The starting design is a 116-residue nanobody set against a DUF4286 domain-containing protein from Flavobacteriales, where it lies across two helical stretches and their adjoining loops. All structures and binding effects described here are predictions; none has been measured.

Target sequence: MIYYNVTINIDQTVEQTWLSWMQNKHIAEVLATGLFQQARMVKIKTDQADGSTSYAVQYTADSMDDLDQYYREHAPRLREEGLQLFGDKMLAFRTELEHISDHYPQK

Starting nanobody: QVQLVESGGGLVRTGGSLRLSCAASGSVSSDYIAKWYRQAPGLQREWIATILDNGFANYASSVEGRFTGSRENEETVYLYLNNLEPEDTAVYYCEVFFLDEGKTYWGQGTQVTVSS

Folding the sequences together gives this model.
Amino acid sequence: MIYYNVTINIDQTVEQTWLSWMQNKHIAEVLATGLFQQARMVKIKTDQADGSTSYAVQYTADSMDDLDQYYREHAPRLREEGLQLFGDKMLAFRTELEHISDHYPQK
Amino acid sequence: QVQLVESGGGLVRTGGSLRLSCAASGSVSSDYIAKWYRQAPGLQREWIATILDNGFANYASSVEGRFTGSRENEETVYLYLNNLEPEDTAVYYCEVFFLDEGKTYWGQGTQVTVSS
Repeated sequence: MIYYNVTINIDQTVEQTWLSWMQNKHIAEVLATGLFQQARMVKIKTDQADGSTSYAVQYTADSMDDLDQYYREHAPRLREEGLQLFGDKMLAFRTELEHISDHYPQK
Repeated sequence: QVQLVESGGGLVRTGGSLRLSCAASGSVSSDYIAKWYRQAPGLQREWIATILDNGFANYASSVEGRFTGSRENEETVYLYLNNLEPEDTAVYYCEVFFLDEGKTYWGQGTQVTVSS
């Protein structure tokens, strides 16, 4: 299980438009590639001095092979969509996470 | 049904200006993103400008400083083309994405021809 984690810092002047676009179009487009099982979107609750906000979208892939296929066949087009809409008002940082374990309260 | 109609194209000399418009009609909201593309003969379609629902605009480097996008009302998006050169000759298209509907619409295009 690999998590493709995209952390996005978004300028407050475009934040609501970006949220709508992510939830109504972009996440669905990424999932439509068939290379991810699901996506989770969260808001990072840390205040920024410049008024920007950070979010994370975590896409679940079965393997690094699927994620590598996404990078080759889809990622350039899908990343370009965000760049054309938001330019330098949207900054993205991407990490690849390997699932290790989940832990739950006992009793 | 949403329908997009581009207009304002024509023949202009080098250094001239044009104003393109993209009018959306039908049952539409004001919550949309508009994009302008162009396609020259024998080339792939090129993104040139985005105008967000709040009016903020972003441009391709090839046109930045010469072209200006604006929203002057809820139904019409404009692209002002200034200091035109022969390489700006193309069919210009608008694309509109309605945020709430989640659907994209395209216009049929308007021809811009820049003579030397």

Residues are numbered sequentially along each chain, without an antibody scheme. In the binder's CDR2, L52 rests against target V14 and F86, while T50, N54 and N58 hydrogen-bond to the target backbone. In CDR1, I33 spans target T17 and L85, and K35 joins framework W47 at target Q84. CDR3 lays F97 and L99 along the target helix carrying T17, S20, W21, N24 and K25. This design is the first baseline, and each step mutates the best binder found up to that point.

The first step, G102A, adds a methyl group to a CDR3 glycine that grazes target N24. For G102A, the model expects binding to hold, and the baseline is unchanged. Alanine makes the same marginal contact. A hydrogen bond from binder T104 to target K25 disappears, which suggests that this bond contributes little.

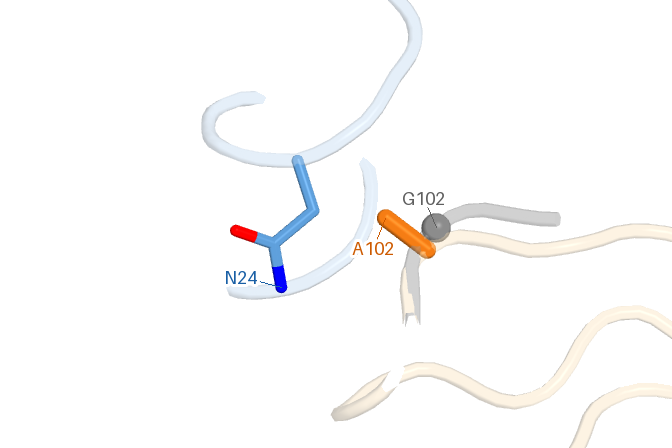
G102A beside target N24, with the old residue in gray, the new side chain in orange and the target in blue. These views use one predicted model apiece and draw its polar contacts as dashes; the text goes by what most predictions agree on, which may be fewer bonds.

L99Q puts an amide in place of the CDR3 leucine that lies against target T17 and S20 and bonds through its backbone to target N24. Think of L99Q as a large predicted downgrade to binding. The nanobody can no longer be placed reliably, so its new contacts are unknown. Glutamine probably pays more than leucine to shed water against this helix.

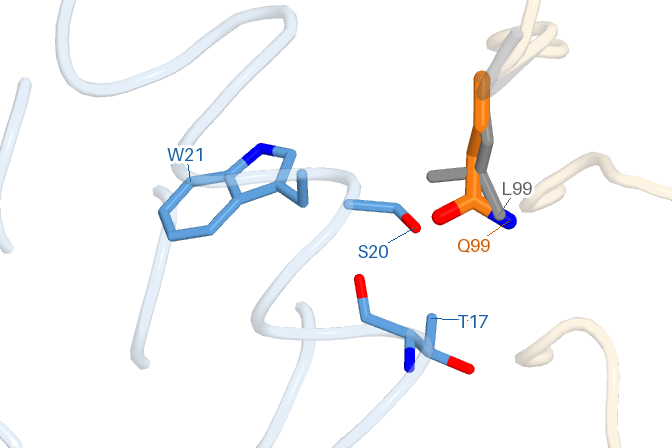
L99Q, overlaid on the earlier design's pose, with target T17, S20 and W21.

L52P/G102E changes both the CDR2 leucine touching target V14 and F86 and the glycine near target N24. The predicted binding outlook is strongly negative, and no dependable pose emerges. Proline could remove nonpolar packing and glutamate could add an awkward charge, but this step cannot separate the two.

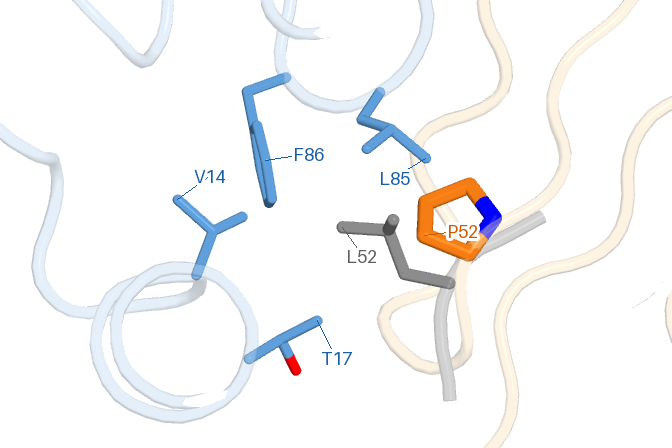
L52P with target V14, T17, L85 and F86.

N58F places an aromatic ring where the CDR2 asparagine hydrogen-bonds to the backbone of target L83 and Q84. For this variant, the computed strength of binding shrinks sharply. Its position on the target becomes uncertain, plausibly because a phenyl ring cannot replace the amide's hydrogen bonds.

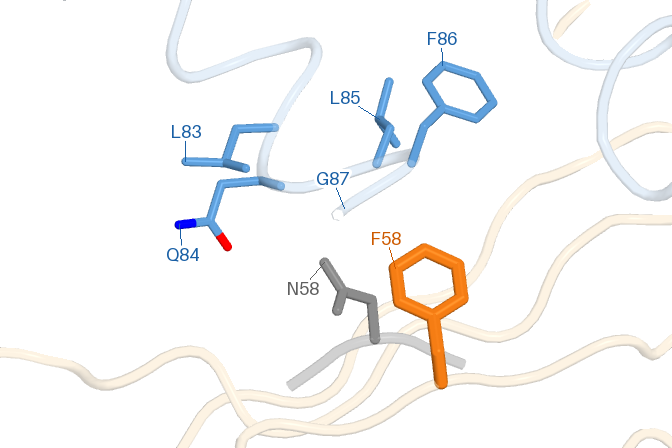
N58F alongside target L83 through G87.

N58Y replaces the same backbone-binding asparagine with a ring bearing a hydroxyl. Predicted affinity is greatly decreased relative to the baseline. Tyrosine does settle against target L85, F86 and G87, but without the bonds to L83 and Q84. Together, the two aromatic variants suggest that a compact polar group matters more here than added surface.

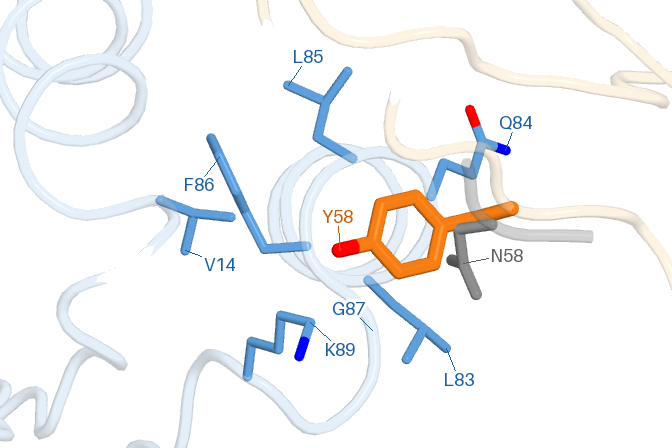
N58Y with target V14, L83 through G87, and K89.

K35T shortens the CDR1 lysine that hydrogen-bonds to target Q84 and leans on Q84 and L85. The model expects binding to rise, and K35T enters the baseline. Threonine only brushes target L85, but elsewhere binder E95 gains a salt bridge to target K25, and the backbone of binder L99 bonds to target S20. Removing a long, charged side chain may lower the cost of burial and let the nanobody settle differently.

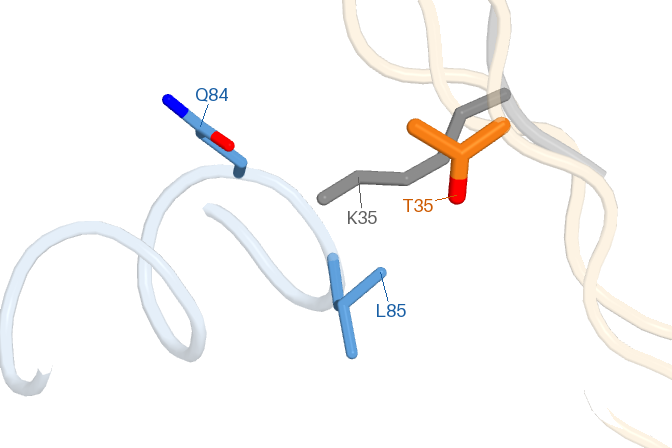
K35T next to target Q84 and L85.

On this background, N54Y/F97G alters the CDR2 asparagine bonded to the backbone of target T13 and the CDR3 phenylalanine resting on target W21, N24 and K25. The pair amounts to a large downgrade in predicted binding and yields no trustworthy pose. Contacts in two loops are put at risk at once, so neither mutation can be blamed alone.

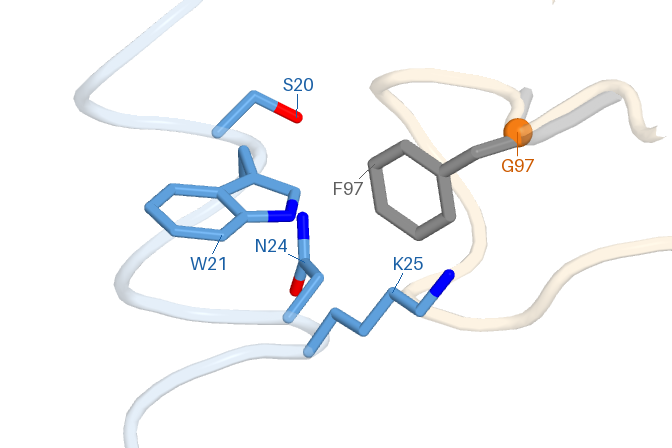
F97G, overlaid on the earlier design's pose, with target S20, W21, N24 and K25.

L52F enlarges the leucine seated against target V14 and F86 while keeping it nonpolar. The modelled outlook for binding is strongly negative, with no well-defined placement. Hydrophobicity alone appears insufficient, and a broad, rigid ring may not fit where branched leucine does.

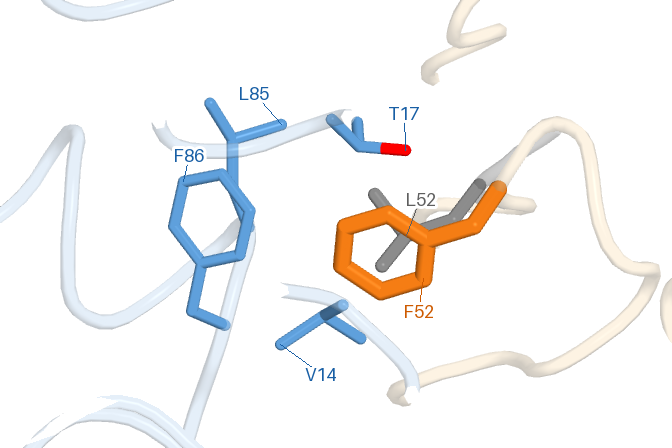
L52F among target V14, T17, L85 and F86.

F97G, now alone, removes the ring that covers target W21, N24 and K25. The predicted strength of binding shrinks. Glycine keeps no stable contact, and the binder also loses the E95 salt bridge and T104 hydrogen bond to target K25, along with the L99 backbone bond to target S20. The ring probably both packs and steadies its neighbours. The decline is smaller than with N54Y/F97G, suggesting that N54Y added harm in that pair.

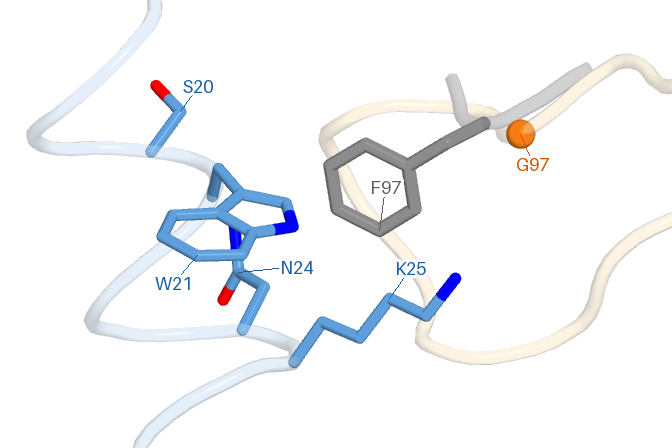
F97G facing target S20, W21, N24 and K25.

G102A returns on the K35T baseline, where the glycine still skims target N24. Predicted affinity roughly matches the baseline, and the mutation is not kept. Alanine now packs against N24, while the links from binder E95 to target K25 and from binder L99 to target S20 vanish. Either these changes offset one another or none carries much weight.

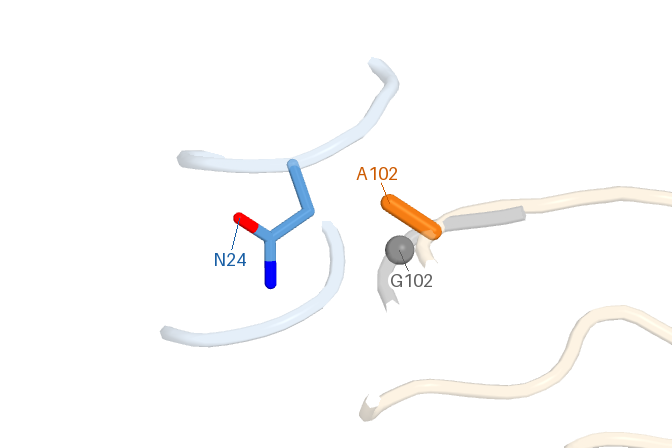
G102A with target N24.

T50Y introduces a large ring at the CDR2 threonine that bonds to the backbone of target Q84 and touches L85. The model expects binding to fall steeply. Tyrosine contacts both target residues but lacks the backbone bond, and binder T104 loses its bond to target K25. As at binder position 58, bulk seems a poor substitute for a short, well-placed polar group.

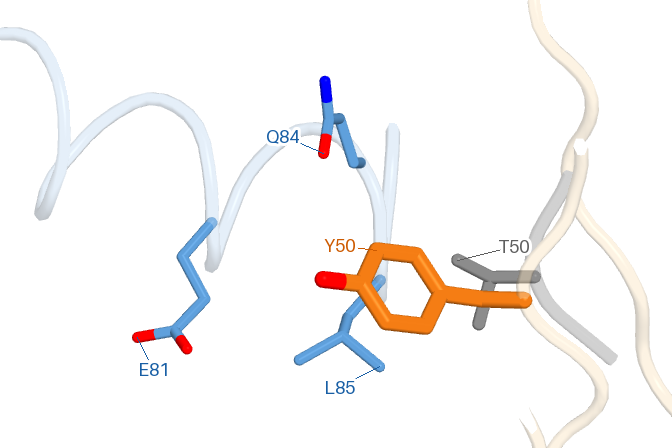
T50Y near target E81, Q84 and L85.

F56W widens the CDR2 aromatic residue lying against target K89. It can be regarded as a predicted upgrade to binding, and the baseline becomes K35T/F56W. Tryptophan has the same partner, so the contacts alone do not explain the gain. Its larger ring may cover the lysine's aliphatic chain more fully.

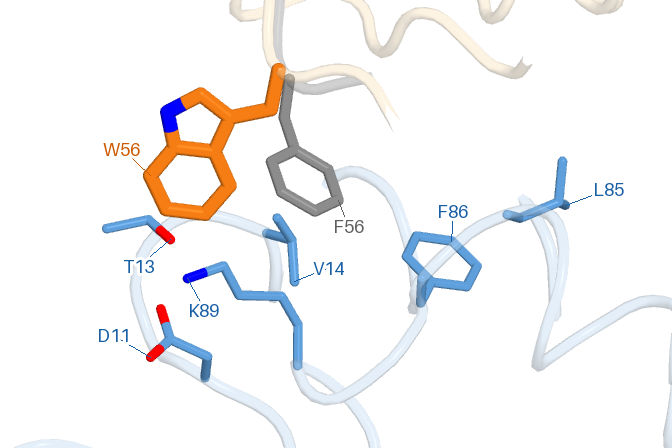
F56W with target D11, T13, V14, L85, F86 and K89.

L52P is next made by itself, replacing the leucine that meets target V14 and F86. The computed binding outlook is strongly negative, and the model finds no convincing arrangement. Proline is therefore damaging without G102E, perhaps because it cannot fill leucine's space and also constrains the CDR2 backbone.

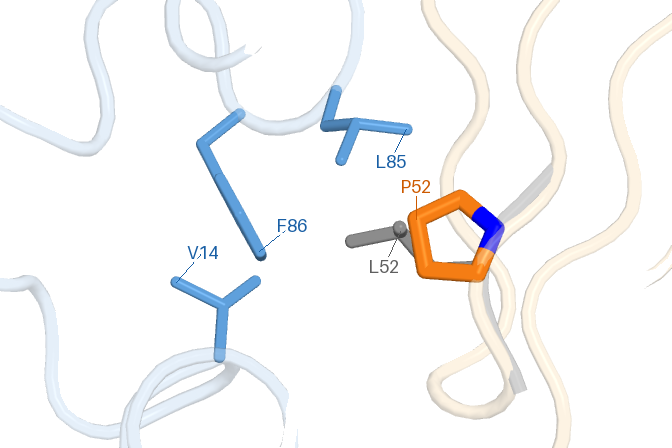
L52P beside target V14, L85 and F86.

L99F substitutes a ring for the leucine that touches target T17 and S20 and makes backbone bonds to S20 and N24. The expected strength of binding shrinks. Phenylalanine keeps the packing and reaches target W21, but the backbone bonds are absent and binder F97 loses its own contact with W21. The two binder rings may compete for one surface. Taken with L99Q, this points to a need for both leucine's shape and its nonpolar character.

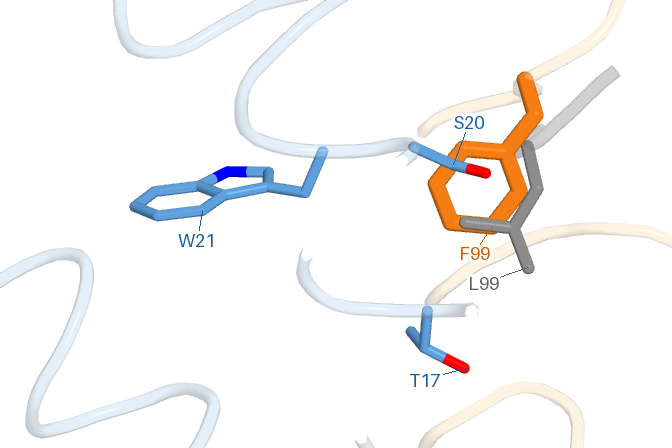
L99F against target T17, S20 and W21.

T50I/L52R changes two CDR2 residues, the threonine at target Q84 and L85 and the leucine at target V14 and F86. Predicted affinity drops far below the baseline, and the pose is unresolved. Isoleucine lacks the hydroxyl for a backbone bond, and arginine brings charge to a nonpolar patch; either or both could be responsible.

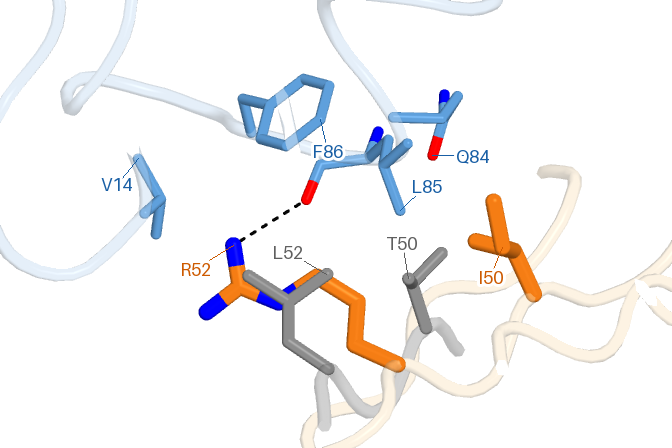
T50I/L52R with target V14, Q84, L85 and F86.

D53P/G102A replaces the CDR2 aspartate that touches and hydrogen-bonds to target T17, together with the glycine at the edge of target N24. The model expects binding to rise, and both mutations are kept. Proline rests on T17 without the hydrogen bond, alanine packs against N24, and binder L99 now reaches target W21. Proline may stiffen the loop in a useful shape or spare it a partly buried charge. The earlier neutrality of G102A hints that D53P matters more, but D53P is never tested alone, so the gain belongs to the pair.

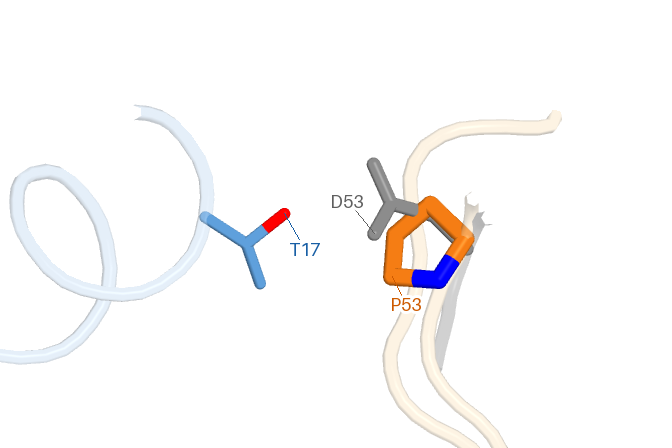
D53P next to target T17.

The best design overall is K35T/D53P/F56W/G102A. It has a confidently modelled interface and is predicted to bind far better than the starting nanobody.

Final sequence: QVQLVESGGGLVRTGGSLRLSCAASGSVSSDYIATWYRQAPGLQREWIATILPNGWANYASSVEGRFTGSRENEETVYLYLNNLEPEDTAVYYCEVFFLDEAKTYWGQGTQVTVSS

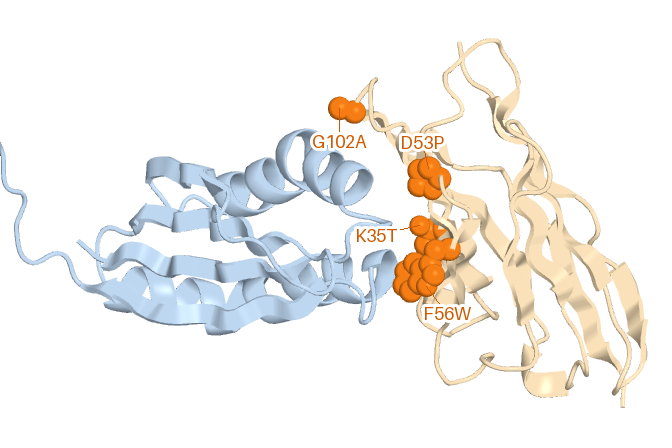
The final complex, with the target in pale blue, the binder in pale orange and the side chains that differ from the start as orange spheres.

Against this target, the predictions favor closely fitted nonpolar side chains flanked by small polar groups that reach the target backbone. On the binder, that means leucine at 52 against target V14 and F86, and phenylalanine at 97 with leucine at 99 around target W21. It also means threonine at 50 and asparagine at 58 for the backbone around target L83 and Q84 and, less certainly, asparagine at 54 for target T13. Binder I33 and W47 contribute contacts too, although neither is varied.

The predicted gains lie around this core: threonine in place of lysine at binder position 35, tryptophan at 56 against target K89 and, in the final design, F86, and proline at 53 together with alanine at 102. The predictions argue against aromatic rings at 50 or 58, proline or phenylalanine at 52, glutamine or phenylalanine at 99, and loss of the ring at 97. Hydrogen bonds to the target side chains of T17, K25 and Q84 appear expendable, whereas every variant that replaces a residue bonded to the target backbone is predicted to bind much more weakly.